The target was a pyridoxamine 5'-phosphate oxidase N-terminal domain-containing protein from Bacillota.

Target sequence: MKSLDYTEMKAKIIERLKEQKNIVLATCENRKVTARTVYCTSNELKIYFMTSKAYEKYKQIIKNPLVAMCFNNVQIQGRAVILGHPSSDENKEILERCEYLDKEFMYWAKYKNTVLIEVDITEVECWNNNGREYIDVLNKKSYRIG

Starting minibinder sequence: GRAEVVERIKNLIVQFLGDSIPLRQISAATTKEGLVALARRQVDEMKAAGDPALESYSGEEFLRDLEKAN

Predicted structure:
């Protein structure tokens, strides 16, 4: 196990997130796991997507906020926060700070059952030529195995 | 250009129908017309099944918006 520079590794993941609009989200409640692709934006180590109160992912998140996300060789652990409707003044300010905010992302905002979800990233694992690289966001540590 | 319109439509479909259509089917479509047909078939299937997601949004309004996308 080799220690890595946390600030450098954090910056790399943030750059990967800027380029990724579609991420698989896994949610779990009462031992039932479901997964689907969500359309996302991000700011730093926070991932944002919109959903409806009618969807399974919302029903699972309100009972268990622990989620996983993945794309390509990146695996993410996070905690989901329900922020309410995307059109509130507070949520508009949050979205304006995100990497992008296009008409497609905002399409759902016209429906009143829509909610904005923030995923606060807690851990990241990447598989690459250098082995497995980990980012521990809570403890601000990064390391490689392999 | 046209590639940008196709990408925008894919992103709308992911948000609107993402629990219903595997990403690989969406990604495989290369034209606006193909994406609209995919979305129309999925909305029609959801209506026939009484899918509660359609209580939160109008499938027909969504299909019209896709057809208008430029």
């Amino acid at each position: 196990m080799k220690s890595l520079d946390y600030t450098e590794m954090k910056a790399k993941i943030i750059e990967r997130l800027k380029e990724q609009k579609n991420i698989v989200l896994a949610t779990c409640e009462n031992r039932k796991v479901t997964a689907r692709t969500v359309y996302c934006t991000s700011n730093e180590l926070k991932i944002y997507f919109m959903t409806s109160k009618a969807y399974e992912k919302y029903k699972q998140i309100i009972k268990n906020p622990l989620v996983a996300m993945c794309f390509n060789n990146v695996q993410i652990q996070g905690r989901a926060v329900i922020l309410g409707h995307p059109s509130s003044d507070e949520n508009k300010e949050i979205l304006e700070r995100c990497e992008y905010l296009d008409k497609e992302f905002m399409y759902w905002a016209k429906y009143k059952n829509t909610v904005l979800i923030e995923v606060d990233i807690t851990e990241v694992e990447c598989w690459n030529n250098n082995g497995r690289e980990y980012i521990d966001v809570l403890n601000k540590k990064s390391y490689r195995i392999g | 250009g046209r590639a940008e319109v196709v990408e925008r439509i894919k992103n709308l479909i992911v948000q609107f129908l993402g629990d219903s259509i595997p990403l690989r089917q969406i990604s495989a479509a290369t034209t606006k017309e193909g994406l609209v047909a995919l979305a129309r078939r999925q909305v029609d299937e959801m209506k026939a099944a009484g899918d509660p997601a359609l209580e939160s949004y109008s499938g027909e309004e969504f299909l019209r918006d896709l057809e208008k996308a430029n």

All structures and binding effects described here were predicted by computation, and none was measured.

## Variant 1: L12K+D19Q

Against the starting design, which served as the first baseline, L12K+D19Q was predicted to be deleterious. Binder L12, in helix 1, had rested against target E104 and Y107, while the loop residue D19 had formed salt bridges with target R36 and K57. The variant could not be placed reliably on the target. A charge at a hydrophobic contact and the loss of an acid beside basic residues were both plausible causes, but their effects were not separated.

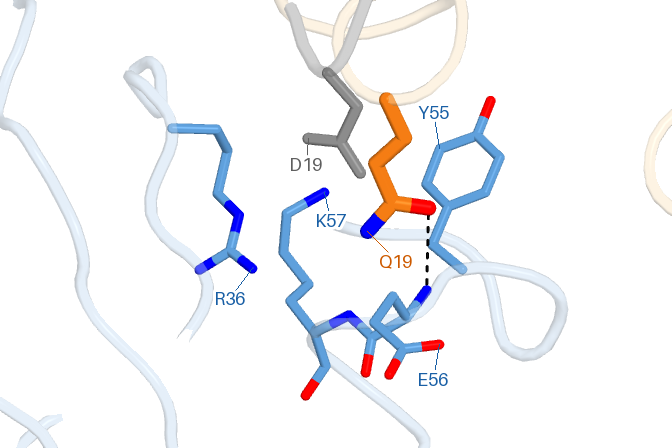
Close-up of D19Q with target R36, Y55, E56 and K57, showing the old side chain in gray, the new one in orange and target residues in blue. Only one of the repeated predictions is pictured each time, with dashes for its possible hydrogen bonds; the text goes by what most predictions agree on, which may be fewer bonds.

## Variant 2: Q15K

Q15K, in helix 1, was predicted to be deleterious. The glutamine had lain against target Y39 and W108 and made a hydrogen bond to the backbone of target E104. No dependable binding arrangement emerged for the lysine variant, possibly because a charged amine is costly to shield from water among these aromatic residues.

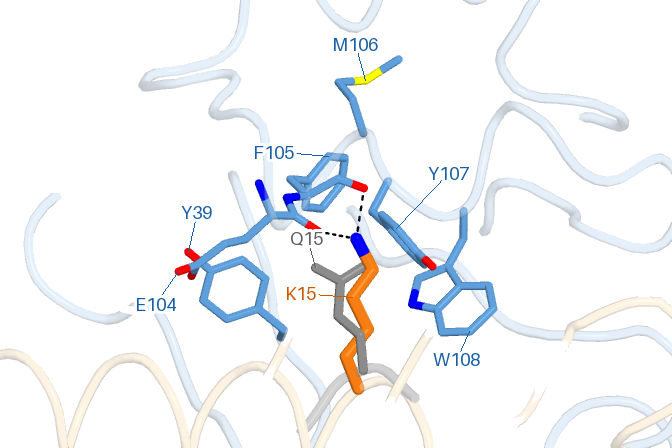
Q15K with target Y39, E104, F105, M106, Y107 and W108.

## Variant 3: E61L

A deleterious effect was predicted for E61L, in helix 5, so the starting design remained the baseline. Binder E61 had formed a salt bridge with target K110 and a hydrogen bond with target Y111. Leucine can make neither interaction, which may explain why the position of this variant on the target was uncertain.

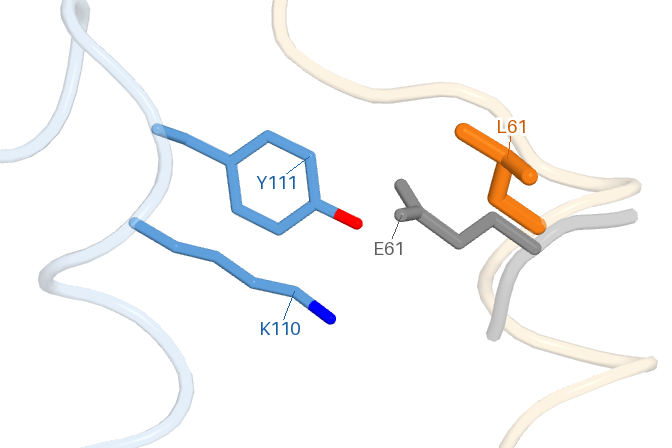
E61L beside target K110 and Y111.

## Variant 4: Q15F+L23Y

The combination Q15F+L23Y was predicted to be strongly beneficial and became the baseline. Binder F15 gave up the glutamine's contacts with target Y39 and E104, kept W108, and reached M50, T51 and T114. In helix 2, Y23 retained the leucine's contact with target T37 and extended to N22.

Elsewhere, binder Y57 gained packing against target S52 and a hydrogen bond to the T114 backbone, while binder S56 exchanged its hydrogen bond to target S52 for contact with N113. Binder N11 and F16 lost their packing against target E104 and Y107, respectively. The aromatic rings may have covered the surface more fully, but this comparison could not assign the gain to either change.

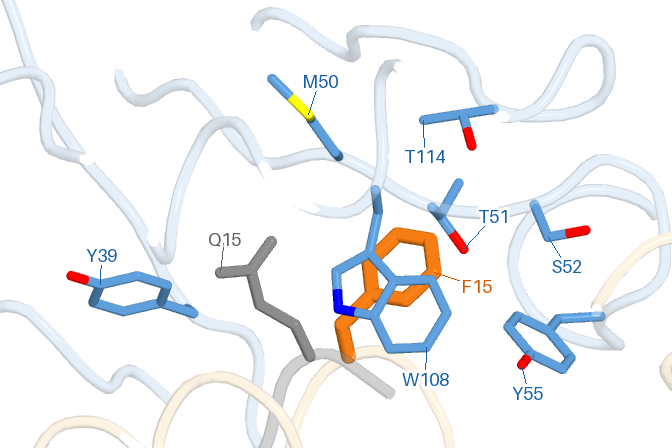
Q15F with target Y39, M50, T51, S52, Y55, W108 and T114.

## Variant 5: Y57Q

The loop change Y57Q was predicted to be strongly deleterious. Binder Y57 had nestled against target S52, W108 and Y111 and made hydrogen bonds to S52 and T114. Glutamine held no persistent contact with the target, and binder F15 also lost touch with target T114. A flexible amide apparently could not replace a ring that combined broad packing with a well-placed hydroxyl.

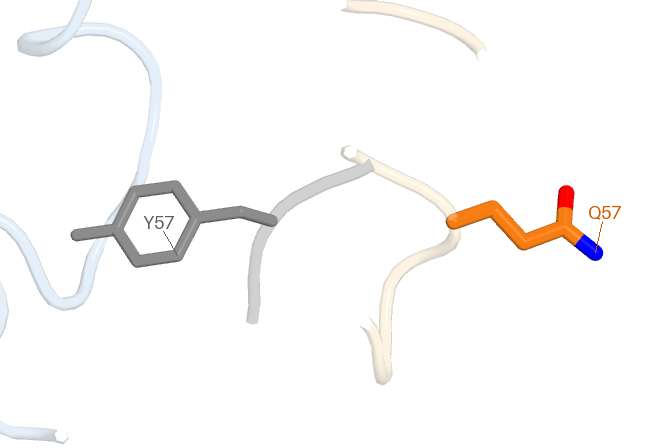
Y57Q with the old binder superimposed on the new pose and no target residue within drawing range.

## Variant 6: D65L

In helix 5, D65L was predicted to be deleterious. Leucine preserved the aspartate's packing against target Y107, but not its hydrogen bond to that residue or its salt bridge with target K110. Binder F62 also parted from target Y107, and binder Y57 lost its bond to the target T114 backbone. A new contact between binder L12 and target W108 did not seem to compensate, suggesting that the carboxylate mattered here.

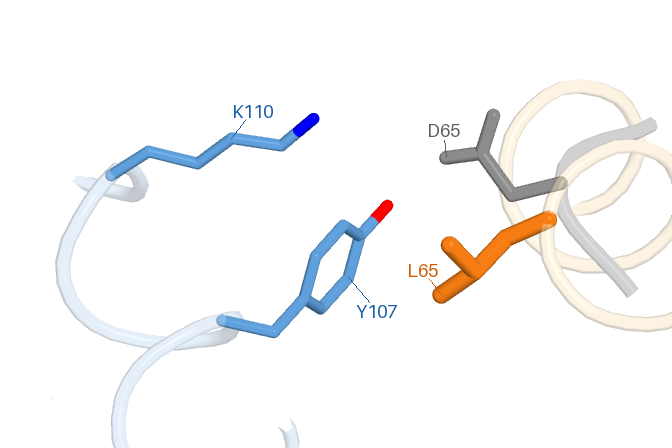
D65L beside target Y107 and K110.

## Variant 7: Y57H

Y57H had a deleterious predicted effect. Histidine stayed against target W108 and Y111 but lacked the tyrosine's interactions with S52 and T114, and binder F15 again lost target T114. The penalty was milder than with glutamine, consistent with a smaller ring preserving part of the packing while falling short of the hydrogen-bond partners.

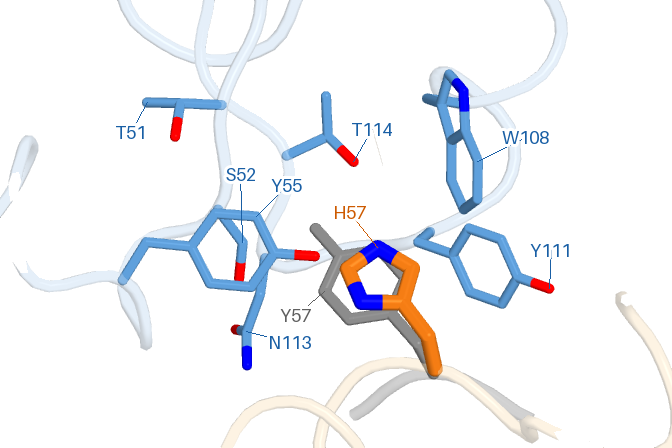
Y57H with target T51, S52, Y55, W108, Y111, N113 and T114.

## Variant 8: R8I+Y57L

R8I+Y57L was predicted to be strongly deleterious. In helix 1, I8 still touched target E104 but could not form the arginine's salt bridge. Binder L57 kept contact with target W108 and Y111 and lost S52 and T114. Binder N11 gained a hydrogen bond and packing with target E104, and L12 reached target W108, whereas F15 lost target T114 and F62 lost target Y107. The missing polar interactions at either changed position could have caused the decline.

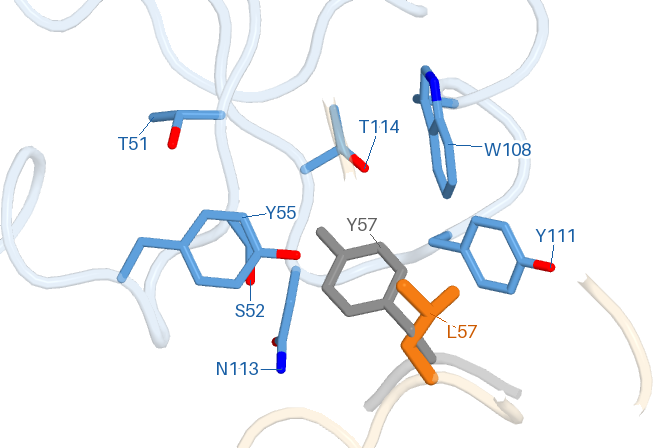
Y57L with target T51, S52, Y55, W108, Y111, N113 and T114.

## Variant 9: F16I

The prediction for F16I, in helix 1, was deleterious. Both residues made a backbone hydrogen bond to target Y55 and leaned on target W108, so their own contacts did not explain the result. Binder F15 lost target T51 and T114, and Y57 lost its packing against target S52, although S56 gained a hydrogen bond there. The β-branched side chain may have supported the surrounding residues less well than the flat ring.

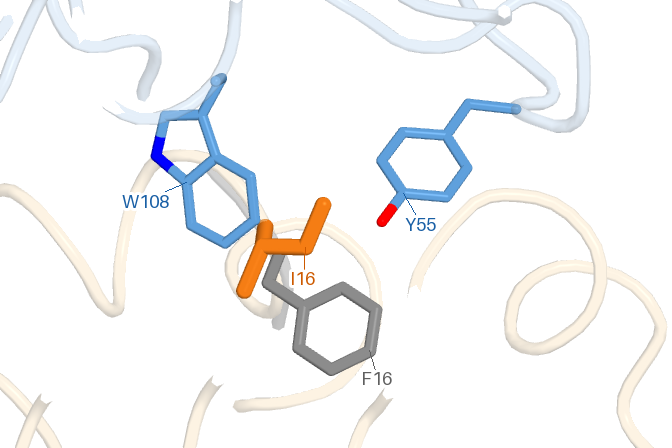
F16I beside target Y55 and W108.

## Variant 10: S20Y

S20Y was predicted to be beneficial and joined Q15F+L23Y in the baseline. The serine, in the loop after helix 1, had made no lasting contact with the target, whereas tyrosine settled against target Y55. This added aromatic contact at the rim probably outweighed the loss of the hydrogen bond from binder Y57 to the target T114 backbone.

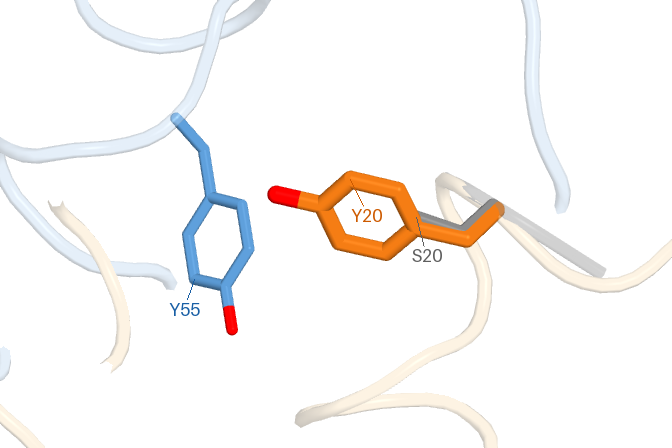
S20Y beside target Y55.

## Variant 11: F15Q

The reversion F15Q was predicted to be beneficial, leaving S20Y+L23Y as the baseline. Glutamine gave up target M50, T51 and T114, kept W108, and recovered both the Y39 contact and the hydrogen bond to the E104 backbone. Binder Y57 gained contact with target Y55 and S58 with target Y111, while S56 lost target N113. Phenylalanine was thus the less favored residue in this background, suggesting that L23Y had driven the gain in variant 4.

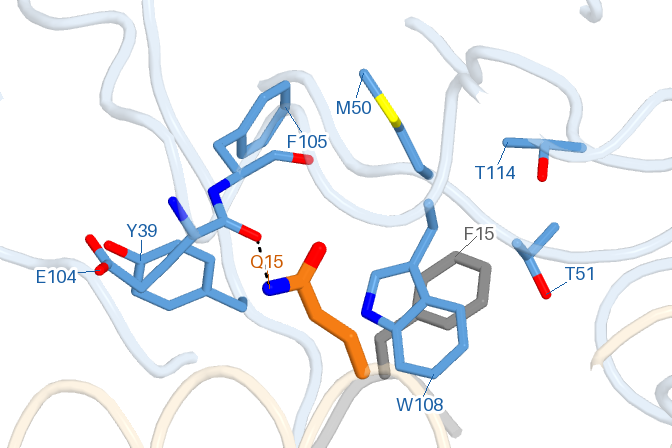
F15Q with target Y39, M50, T51, E104, F105, W108 and T114.

## Variant 12: G18W

A strongly deleterious effect was predicted for G18W. Binder G18, in the loop after helix 1, had only grazed target R36 and T37, and the tryptophan variant yielded no trustworthy model of the complex. There may have been too little room for an indole, or the loop may have required a backbone shape that favors glycine.

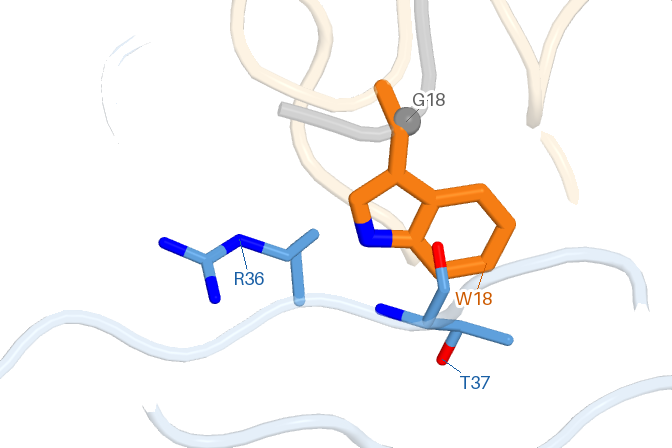
G18W beside target R36 and T37.

## Variant 13: G18N

G18N was also predicted to be strongly deleterious. Asparagine added a hydrogen bond to the target T37 backbone, binder Y57 gained one to target Y55, and S56 touched target N113. However, binder D19 lost its packing against target R36 and Y55, and N11 lost its hydrogen bond to target N22. Together with G18W, this suggested that even a modest side chain disturbed the fit of the loop.

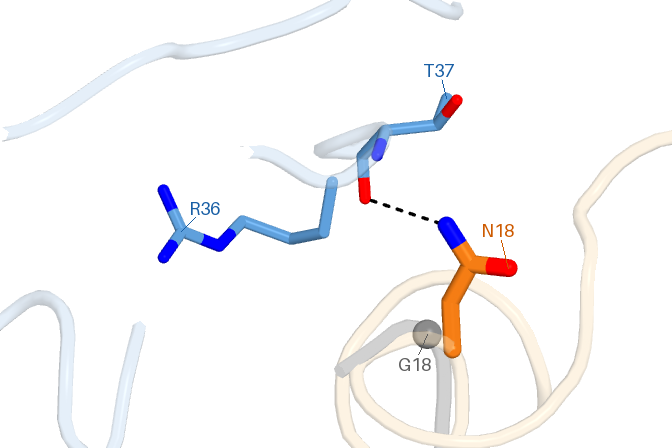
G18N beside target R36 and T37.

## Variant 14: Y23S

The helix 2 change Y23S was predicted to be strongly deleterious. Tyrosine had covered target N22 and T37, both in strands, whereas serine only brushed T37. Binder S58 also lost contact with target Y111. Serine was probably too short to span the gap between this helix and the target's sheet.

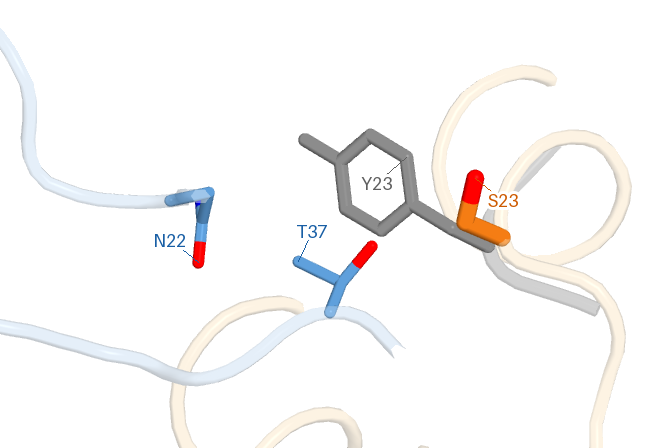
Y23S beside target N22 and T37.

## Variant 15: V14F

For V14F, in helix 1, the predicted effect was strongly deleterious. Valine had fitted against target T37 and V38, but phenylalanine retained only T37. Binder Y23 lost target N22 and S58 lost target Y111, although Q15 gained a hydrogen bond to target W108. The ring appeared too bulky for a site where the helix ran close to the target strand.

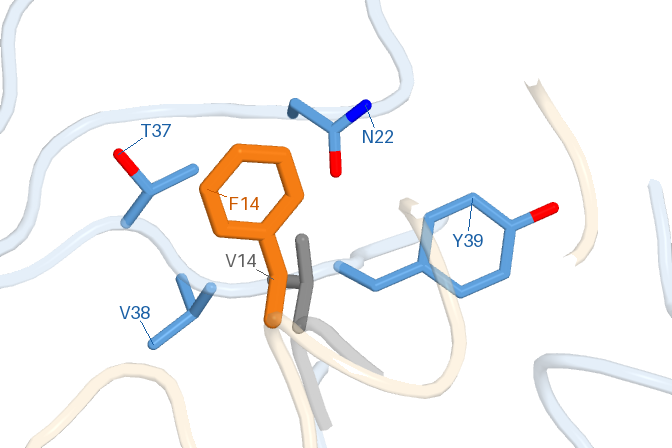
V14F with target N22, T37, V38 and Y39.

## Variant 16: Y23H

Y23H was predicted to be deleterious. Histidine maintained contact with target T37 but not N22. Farther away, binder Y57 lost its packing against target S52 and Y55 and its hydrogen bond to T114. Histidine cost less than serine had, consistent with a preference for a side chain large enough to cover both strand residues.

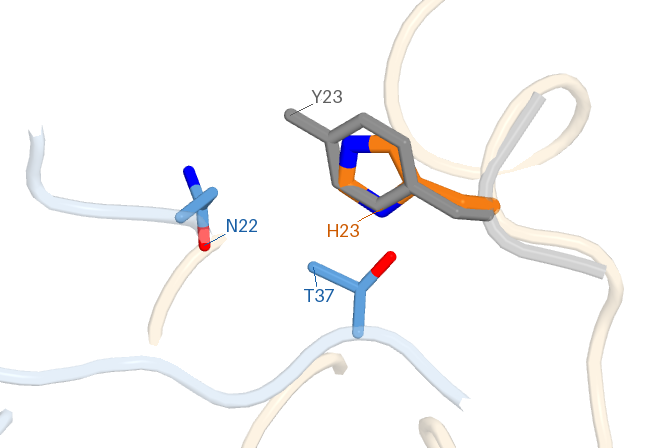
Y23H beside target N22 and T37.

## Variant 17: Q15G

Q15G was predicted to be beneficial and was carried forward. Glycine lacked the glutamine's packing and its hydrogen bond to the target E104 backbone, making only faint contact with target Y55 and W108. Binder N11 gained packing against target E104 and V14 against target Y39, while S58 lost target Y111. Although glycine usually destabilizes helices, removing the side chain may have let helix 1 seat better than it could with glutamine, phenylalanine or lysine.

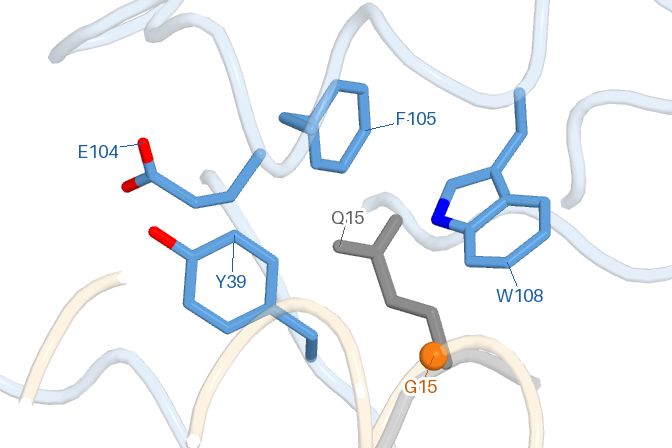
Q15G with target Y39, E104, F105 and W108.

## Final design and target preferences

The best design carried Q15G+S20Y+L23Y. Relative to the start, these changes were together predicted to be strongly beneficial, and the interface was modelled with confidence.

Final sequence: GRAEVVERIKNLIVGFLGDYIPYRQISAATTKEGLVALARRQVDEMKAAGDPALESYSGEEFLRDLEKAN

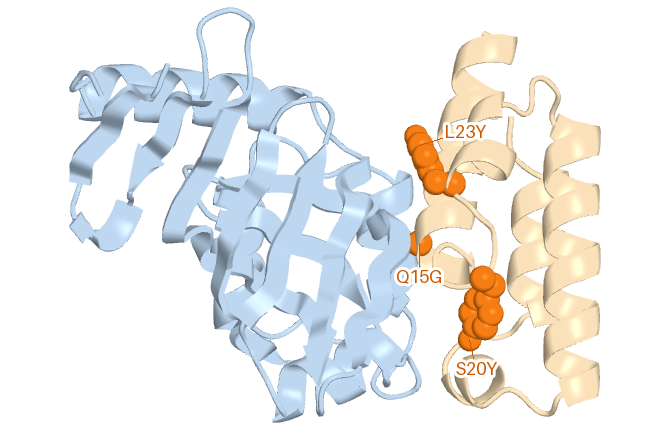
The whole final complex, with the target in pale blue, the binder in pale orange and the side chains that differ from the start as orange spheres.

The predictions favored an interface built around binder tyrosines. Y57 lay against target S52, Y55, W108 and Y111, with hydrogen bonds to T114 and the T51 backbone. Binder Y23 covered target N22 and T37, and Y20 added contact with target Y55. Phenylalanine was preferred to isoleucine at binder position 16, beside target W108.

Acidic side chains were favored over leucine at binder positions 61 and 65, where they paired with target K110 and bonded to nearby tyrosines. The best design also kept D19 opposite target R36 and K57, L12 against target E104 and Y107, and R8 beside target E104, although these positions were changed only in combinations.

Where helix 1 and the following loop approached the target, the predictions favored small binder residues: valine at 14 and glycine at 15 and 18. They argued against adding bulk at these sites, placing lysine at 15, shrinking the tyrosines at 23 and 57, or trading the salt-bridging acids for hydrophobic side chains.